An exposed β-strand edge poses a particular chemical problem: a partner must meet its backbone hydrogen-bonding groups while also suiting the greasy and charged side chains around it. Here the edge belongs to a YokE-like PH domain-containing protein from Clostridium, and the partner is a 94-residue minibinder.

Target sequence: MRKDIEDLIENLKLPTLGFESNYKCAEEYLTPDEKVLFIYPGSGGISEIKRDENFVPIQLNLENKKQGIFVITTNRIFHASSILGEGFEQIDKEEIVTYRAFKSQLAARIMEIFSNTRVLEVELSYKKQFVKAAGKAVMFLIDSESSSEI

Starting binder: MSEEDRRLIERGEELGREIVRYFVGPDVKSARVRVRVSERDGVRGALIEVNATDKRNNETEIAAWVPEKDLEEGTKSRRSRVRLIRRLFGRPPR

Predicted starting complex, target first:
């Protein structure tokens, strides 16, 4: 397992029991040049943002999430399904516009990352440290000063 | 800090307060808005961070990078700021 992932698991006390294949799935998509800033074995999905002539969103479908692995790297944010043939979705760091994180009425913590055209939504546990760590990672990618690091 | 930076930060803070009203509304117990001048791909803007806690102690975290040009539109009215927020984030969570 990659050292950056091992360090995150240890430092954040990430769930591992029953998720070994999720973490392995993430490693298959990672390149040697990118560093993992946050990782979580949770459900996620991506939806296209449709907008009217005033650029107000007409419809967002954020309910079709699948089990997998959520990864924030120095280059991108992605979710890979652990279910064979279910897919891989990403937003490049240059595309990220906003994020929000909130507690749903179903008591899960939800993070939504927005580009101009798409929303990636993931479910995180109730533990605040995961949302805080994910938020720091997204802010790192949004900040232009951080984007100049190689 | 330049006067231009100060004005951009003030506009970002105004939008940040509107974000608090939009997503947390009357249930807000506390909120913090932080704004920095930030550039992306040669475009000047504001990086706006919002942390809010409602009366039930639920936390909401929101961040956005907003170009200076869009923030200037937000100075025209509250309705302009709400429209900008809708364009950036869509609908409030349930």
């Amino acid at each position: 397992m990659r050292k950056d992932i091992e360090d995150l698991i240890e430092n954040l006390k990430l769930p591992t029991l029953g998720f070994e294949s999720n973490y392995k799935c993430a490693e298959e998509y990672l390149t040697p040049d990118e560093k993992v800033l946050f990782i979580y074995p949770g459900s996620g999905g991506i939806s296209e943002i449709k907008r009217d002539e005033n650029f107000v969103p007409i419809q967002l479908n954020l309910e079709n999430k699948k089990q997998g692995i959520f990864v924030i790297t120095t280059n991108r944010i992605f979710h890979a399904s652990s279910i064979l043939g279910e897919g891989f979705e990403q937003i490049d760091k240059e595309e990220i516009v906003t994020y929000r994180a909130f507690k749903s009425q179903l008591a899960a913590r939800i993070m939504e990352i927005f580009s101009n055209t798409r929303v990636l939504e993931v479910e995180l546990s109730y533990k605040k440290q995961f949302v805080k760590a994910a938020g720091k990672a997204v802010m790192f990618l949004i900040d232009s000063e951080s984007s100049s690091e190689i | 800090m330049s006067e231009e930076d100060r004005r951009l930060i003030e506009r970002g803070e105004e939008l940040g307060r509107e974000i608090v009203r939009y997503f947390v509304g009357p249930d807000v117990k506390s909120a913090r808005v932080r704004v920095r001048v930030s550039e992306r791909d040669g475009v000047r803007g504001a990086l706006i961070e919002v942390n809010a806690t409602d009366k039930r102690n639920n936390e909401t975290e929101i961040a956005a990078w907003v170009p200076e040009k869009d923030l200037e539109e937000g100075t025209k009215s509250r309705r302009s700021r709400v429209r900008l927020i809708r364009r950036l984030f869509g609908r409030p969570p349930r």

The binder's third strand pairs with target V97, Y99 and A101, while its other strands and third helix touch the surrounding surface. All structures and changes in binding come from computation, not experiment. Each mutant carries substitutions in the parent, meaning the best binder so far.

## A63→Q

Binder A63 makes a backbone hydrogen bond with target Y99 and rests against Y99 and M139. Is it fair to claim that A63→Q makes a better binder?

No, it is predicted to bind worse, and no reliable bound arrangement emerges. A polar amide probably suits this hydrophobic spot poorly.

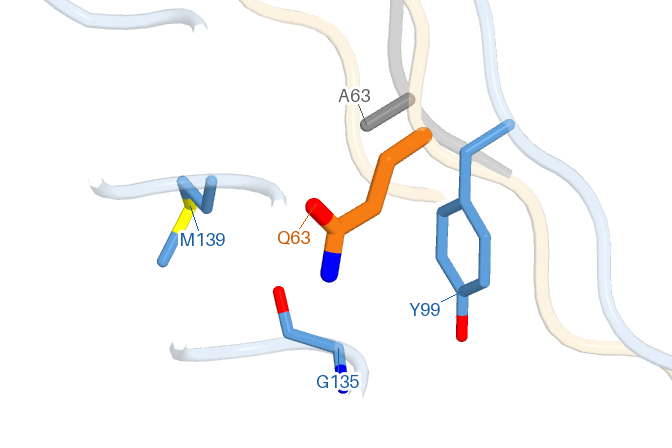
A63→Q near target Y99, G135 and M139, with the old side chain gray, the new one orange and target residues blue. Here and below, any dashes link polar atoms that lie close in one sampled model; the description keeps to bonds found in a majority of the models.

## R40→M and R94→G

Binder R40 hydrogen-bonds to the backbone of target K93, I96 and I142, while binder R94 grazes target Q105. Should R40→M with R94→G boost binding?

No, expect a decline, with the binder's placement uncertain. Methionine cannot donate arginine's hydrogen bonds, a plausible cause, though neither substitution is tested alone.

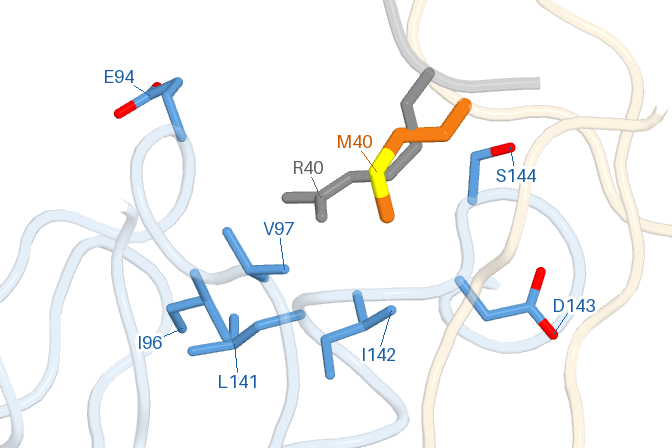
R40→M near target E94, I96 and I142.

## V28→A

Binder V28 lies in a loop without lasting target contact. Does V28→A strengthen, weaken or preserve binding?

It preserves it, by this estimate. Alanine also stays clear of the target, which probably explains the indifference. The parent keeps valine.

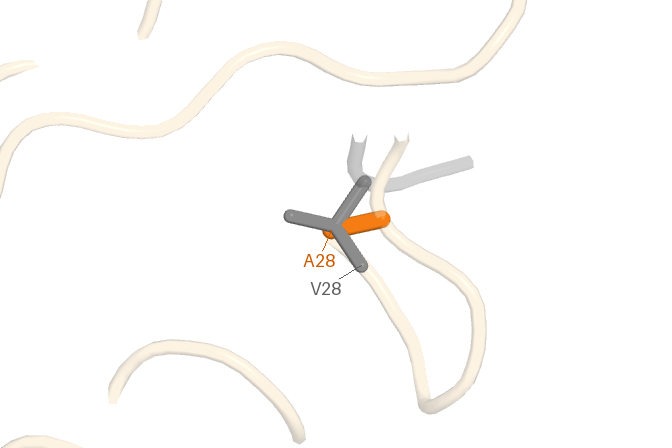
V28→A, with no target residue close enough to draw.

## N58→D and E61→S

On the third strand, binder N58 brushes target K103, and binder E61 pairs with the backbone of target A101 and forms a salt bridge with K132. Where does a mutant with N58→D and E61→S stand?

Ahead of the parent in predicted binding, so both are carried forward. D58 gains a salt bridge to target K103, while S61 keeps the backbone bond but gives up the bridge to target K132. The new charge pair may outweigh the old, but the two contributions cannot be separated.

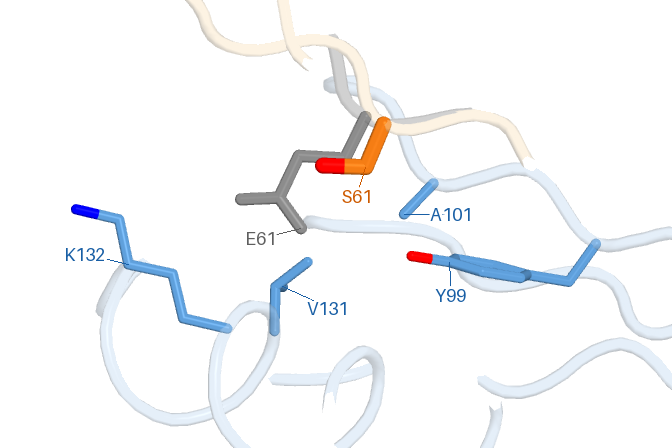
E61→S near target Y99, A101 and K132.

## T60→V and A63→Y

Binder T60 lightly touches target A101, and binder A63 still sits against target Y99 and M139. Can we say that T60→V with A63→Y beats the parent?

No, predicted binding is far worse, and the complex cannot be modelled with confidence. Tyrosine's large, rigid ring may not fit at position 63, although valine could share the blame.

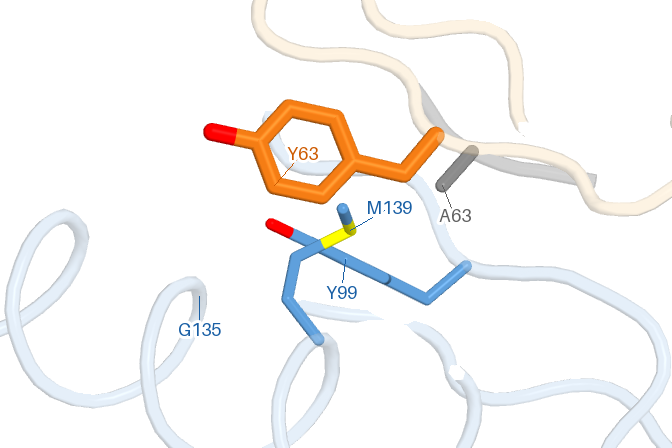
A63→Y near target Y99, G135 and M139.

## R40→K

In this parent, R40 on the first strand hydrogen-bonds to the backbone of target K93 and I96. Should we expect a boost from R40→K?

No, expect little change, and arginine stays. Lysine only skims target K93, E94, I96 and I142. Retaining a positive charge near backbone carbonyls may be enough in this setting.

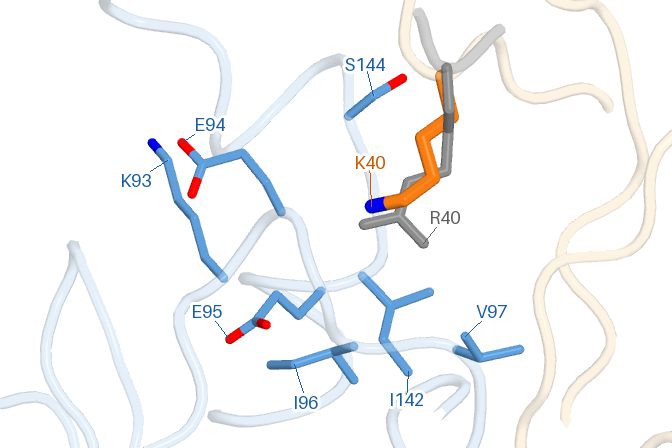
R40→K near target K93, E94, I96 and I142.

## F89→L

Binder F89, in the third helix, leans on target T98. What is the best estimate of how F89→L affects binding?

Binding is predicted to strengthen, and this mutant becomes the parent. L89 still meets target T98, and binder D58 now nestles against target K103. A smaller aliphatic side chain may let the helix settle more comfortably on the target strand.

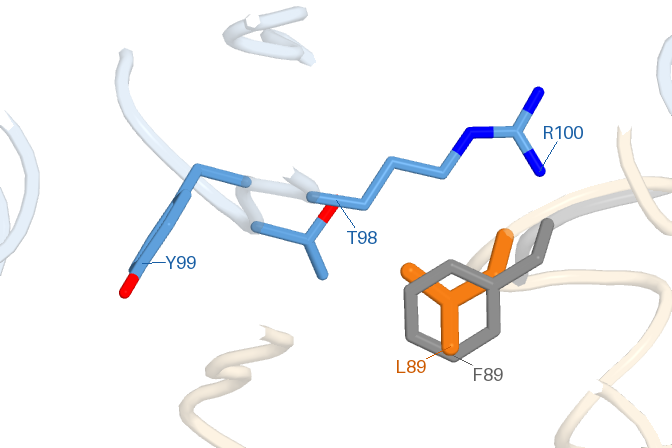
F89→L near target T98, Y99 and R100.

## R86→E and R94→G

Binder R86, in the same helix, lies against target V56, and binder R94 makes a backbone hydrogen bond to target Q105. Where do R86→E and R94→G leave the design?

Level with the parent in computed binding, and neither is kept. E86 still touches target V56, while G94 has no lasting contact. The valine contact probably uses the side chain's hydrocarbon stem, whatever its charge. Tolerance of G94 here also hints that R40→M caused the earlier decline.

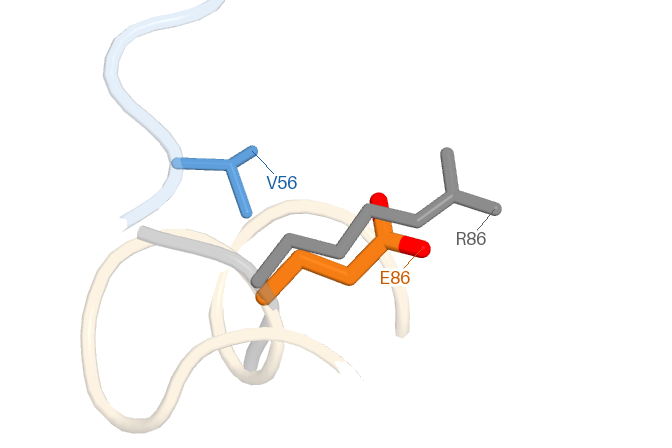
R86→E beside target V56.

## G90→S

Binder G90, in a loop, just reaches target V56, P57 and L60. Would you agree that G90→S makes a better binder?

No, the prediction is about equal, so glycine remains. Serine contacts target I49 and F114 and hydrogen-bonds to R51. Other contacts form too, but binder R86, R91 and P93 lose interactions, so gains and losses may cancel.

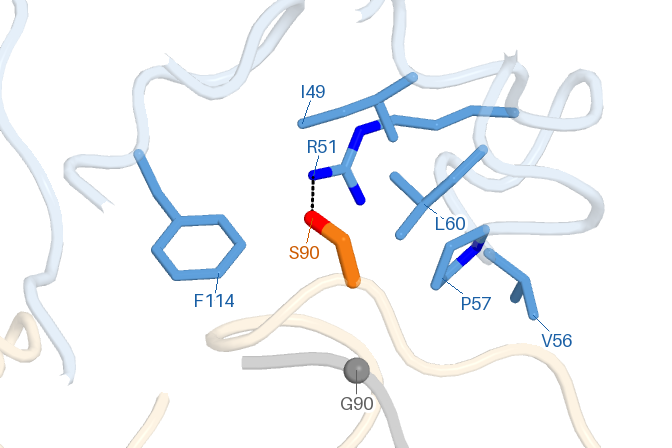
G90→S near target I49, R51, V56 and F114.

## A63→M

Binder A63 pairs with the backbone of target Y99 and offers a methyl group to Y99 and M139. Is A63→M likely to boost binding?

Yes, a boost is predicted, and methionine joins the parent. M63 keeps alanine's contacts and also reaches target T98 and I142. Binder R40 now rests on target I142, and binder L88 gains a backbone hydrogen bond to target T98. Being both nonpolar and flexible, methionine probably fills this space as glutamine and tyrosine cannot.

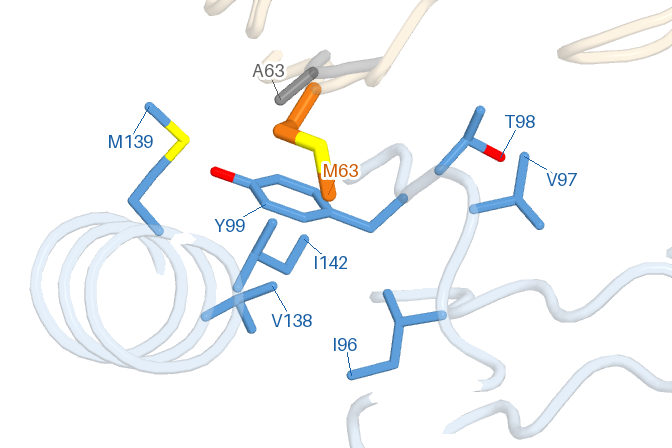
A63→M near target T98, Y99, M139 and I142.

## R40→K revisited

With L89 and M63 in place, binder R40 bonds to the backbone of target K93 and I96 and lies against I142. Where does R40→K stand now?

Behind the parent, as modelled. Lysine bonds to the backbone of target E94 and I96 but no longer rests on I142, and binder A64 and L88 lose interactions with target T98. Arginine's longer reach seems to matter more here, so a substitution's effect can depend on its parent.

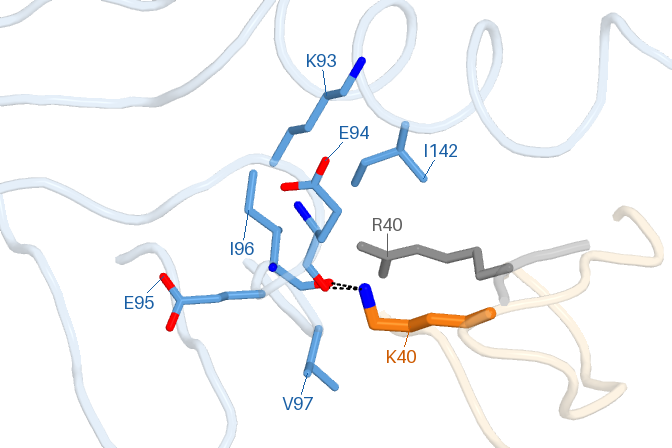
R40→K near target K93, E94, I96 and I142.

## R36→F

Binder R36, on the first strand, forms a salt bridge with target D143. Does the claim that R36→F improves binding hold?

No, computed binding is about equal, and arginine is retained. F36 trades the bridge for contact with target M139, which binder M63 then loses. The ring may simply take over a surface that is already covered.

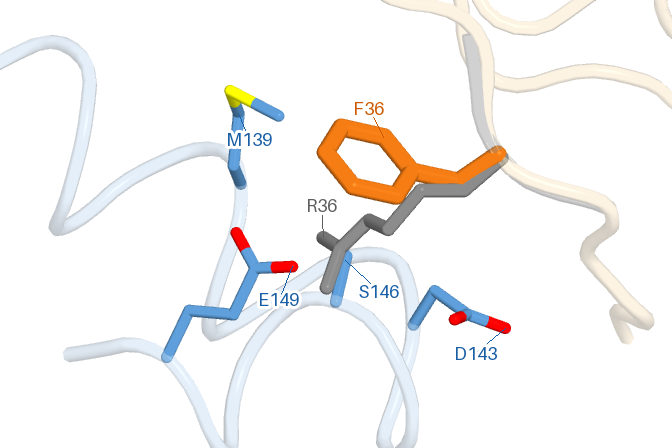
R36→F near target M139 and D143.

## L88→M

Binder L88, in the third helix, presses against target T98 and hydrogen-bonds to it through its backbone. Should L88→M raise affinity?

No, a decline is expected. Methionine only brushes target V97, T98 and F114, binder L89 loses its backbone bond to target R100, and binder R91 comes close to that like-charged residue. Branched leucine may seat the helix better.

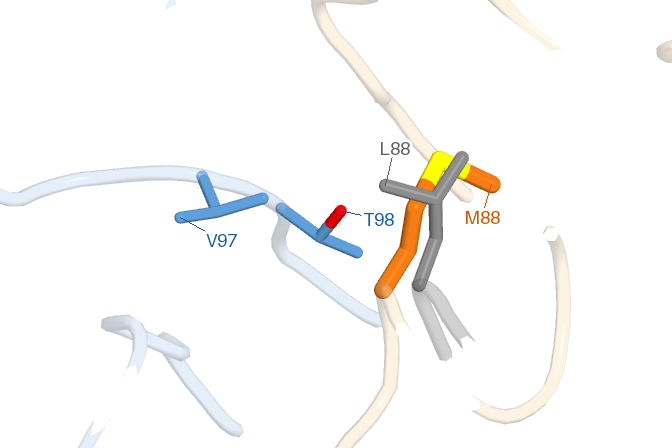
L88→M near target V97 and T98.

## L47→Q and P93→F

Binder L47, on the second strand, covers target M139, I142 and D143, while binder P93, in the terminal loop, rests on target F102. Do L47→Q and P93→F strengthen, weaken or preserve binding?

They weaken it greatly, by this estimate. Q47 exchanges its packing for a hydrogen bond to target D143, F93 still meets target F102, and binder R40 and E59 lose contacts. An amide on the hydrophobic patch is a likely cause, but losing proline may also matter.

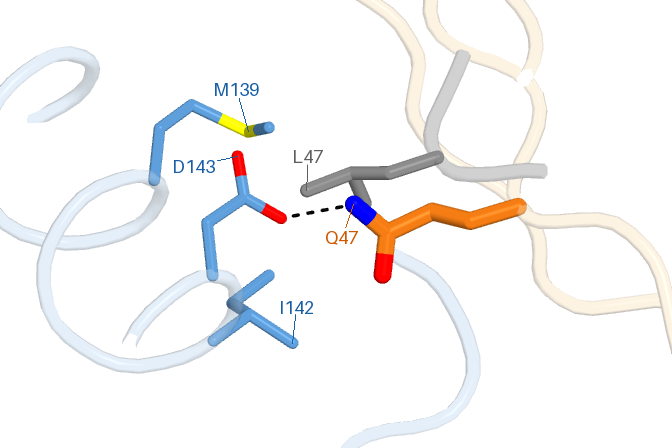
L47→Q near target M139, I142 and D143.

## P93→T

Binder P93 lays its ring against target F102. Where does P93→T stand relative to the parent?

Behind it in predicted binding. Threonine leaves target F102 and merely grazes R100, while binder L88 and R91 lose backbone bonds to the target. Proline probably both supplies a nonpolar face and stiffens the loop.

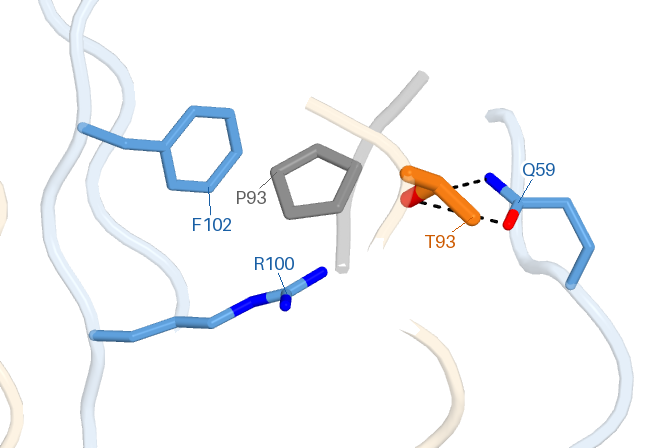
P93→T near target Q59, R100 and F102.

## What the target wants

The best design carries N58→D, E61→S, A63→M and F89→L. Its interface is confidently modelled, and it is predicted to bind far better than the starting binder.

Final binder: MSEEDRRLIERGEELGREIVRYFVGPDVKSARVRVRVSERDGVRGALIEVNATDKRNDETSIMAWVPEKDLEEGTKSRRSRVRLIRRLLGRPPR

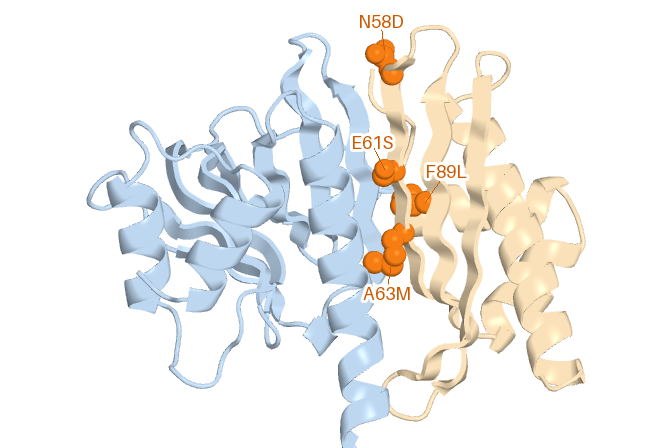
The final complex, with the target pale blue, the binder pale orange and side chains that differ from the start as orange spheres.

The predictions favor backbone pairing of binder positions 61, 63 and 65 with target A101, Y99 and V97. Beside it, target M139 and I142 call for nonpolar cover, with flexible methionine at binder position 63 and probably leucine at 47. They also favor binder leucines 88 and 89 against target T98, proline 93 against target F102, and arginine 40 reaching the target backbone. Binder D58 and S61 are favored as a pair, with the acid facing target K103.

Binder positions 28, 36, 86, 90 and 94 appear more forgiving. The predictions argue against polar or bulky, rigid side chains at 63, probably against polar ones at 47, and against replacements at 40, 88 or 93 that loosen the surrounding contacts.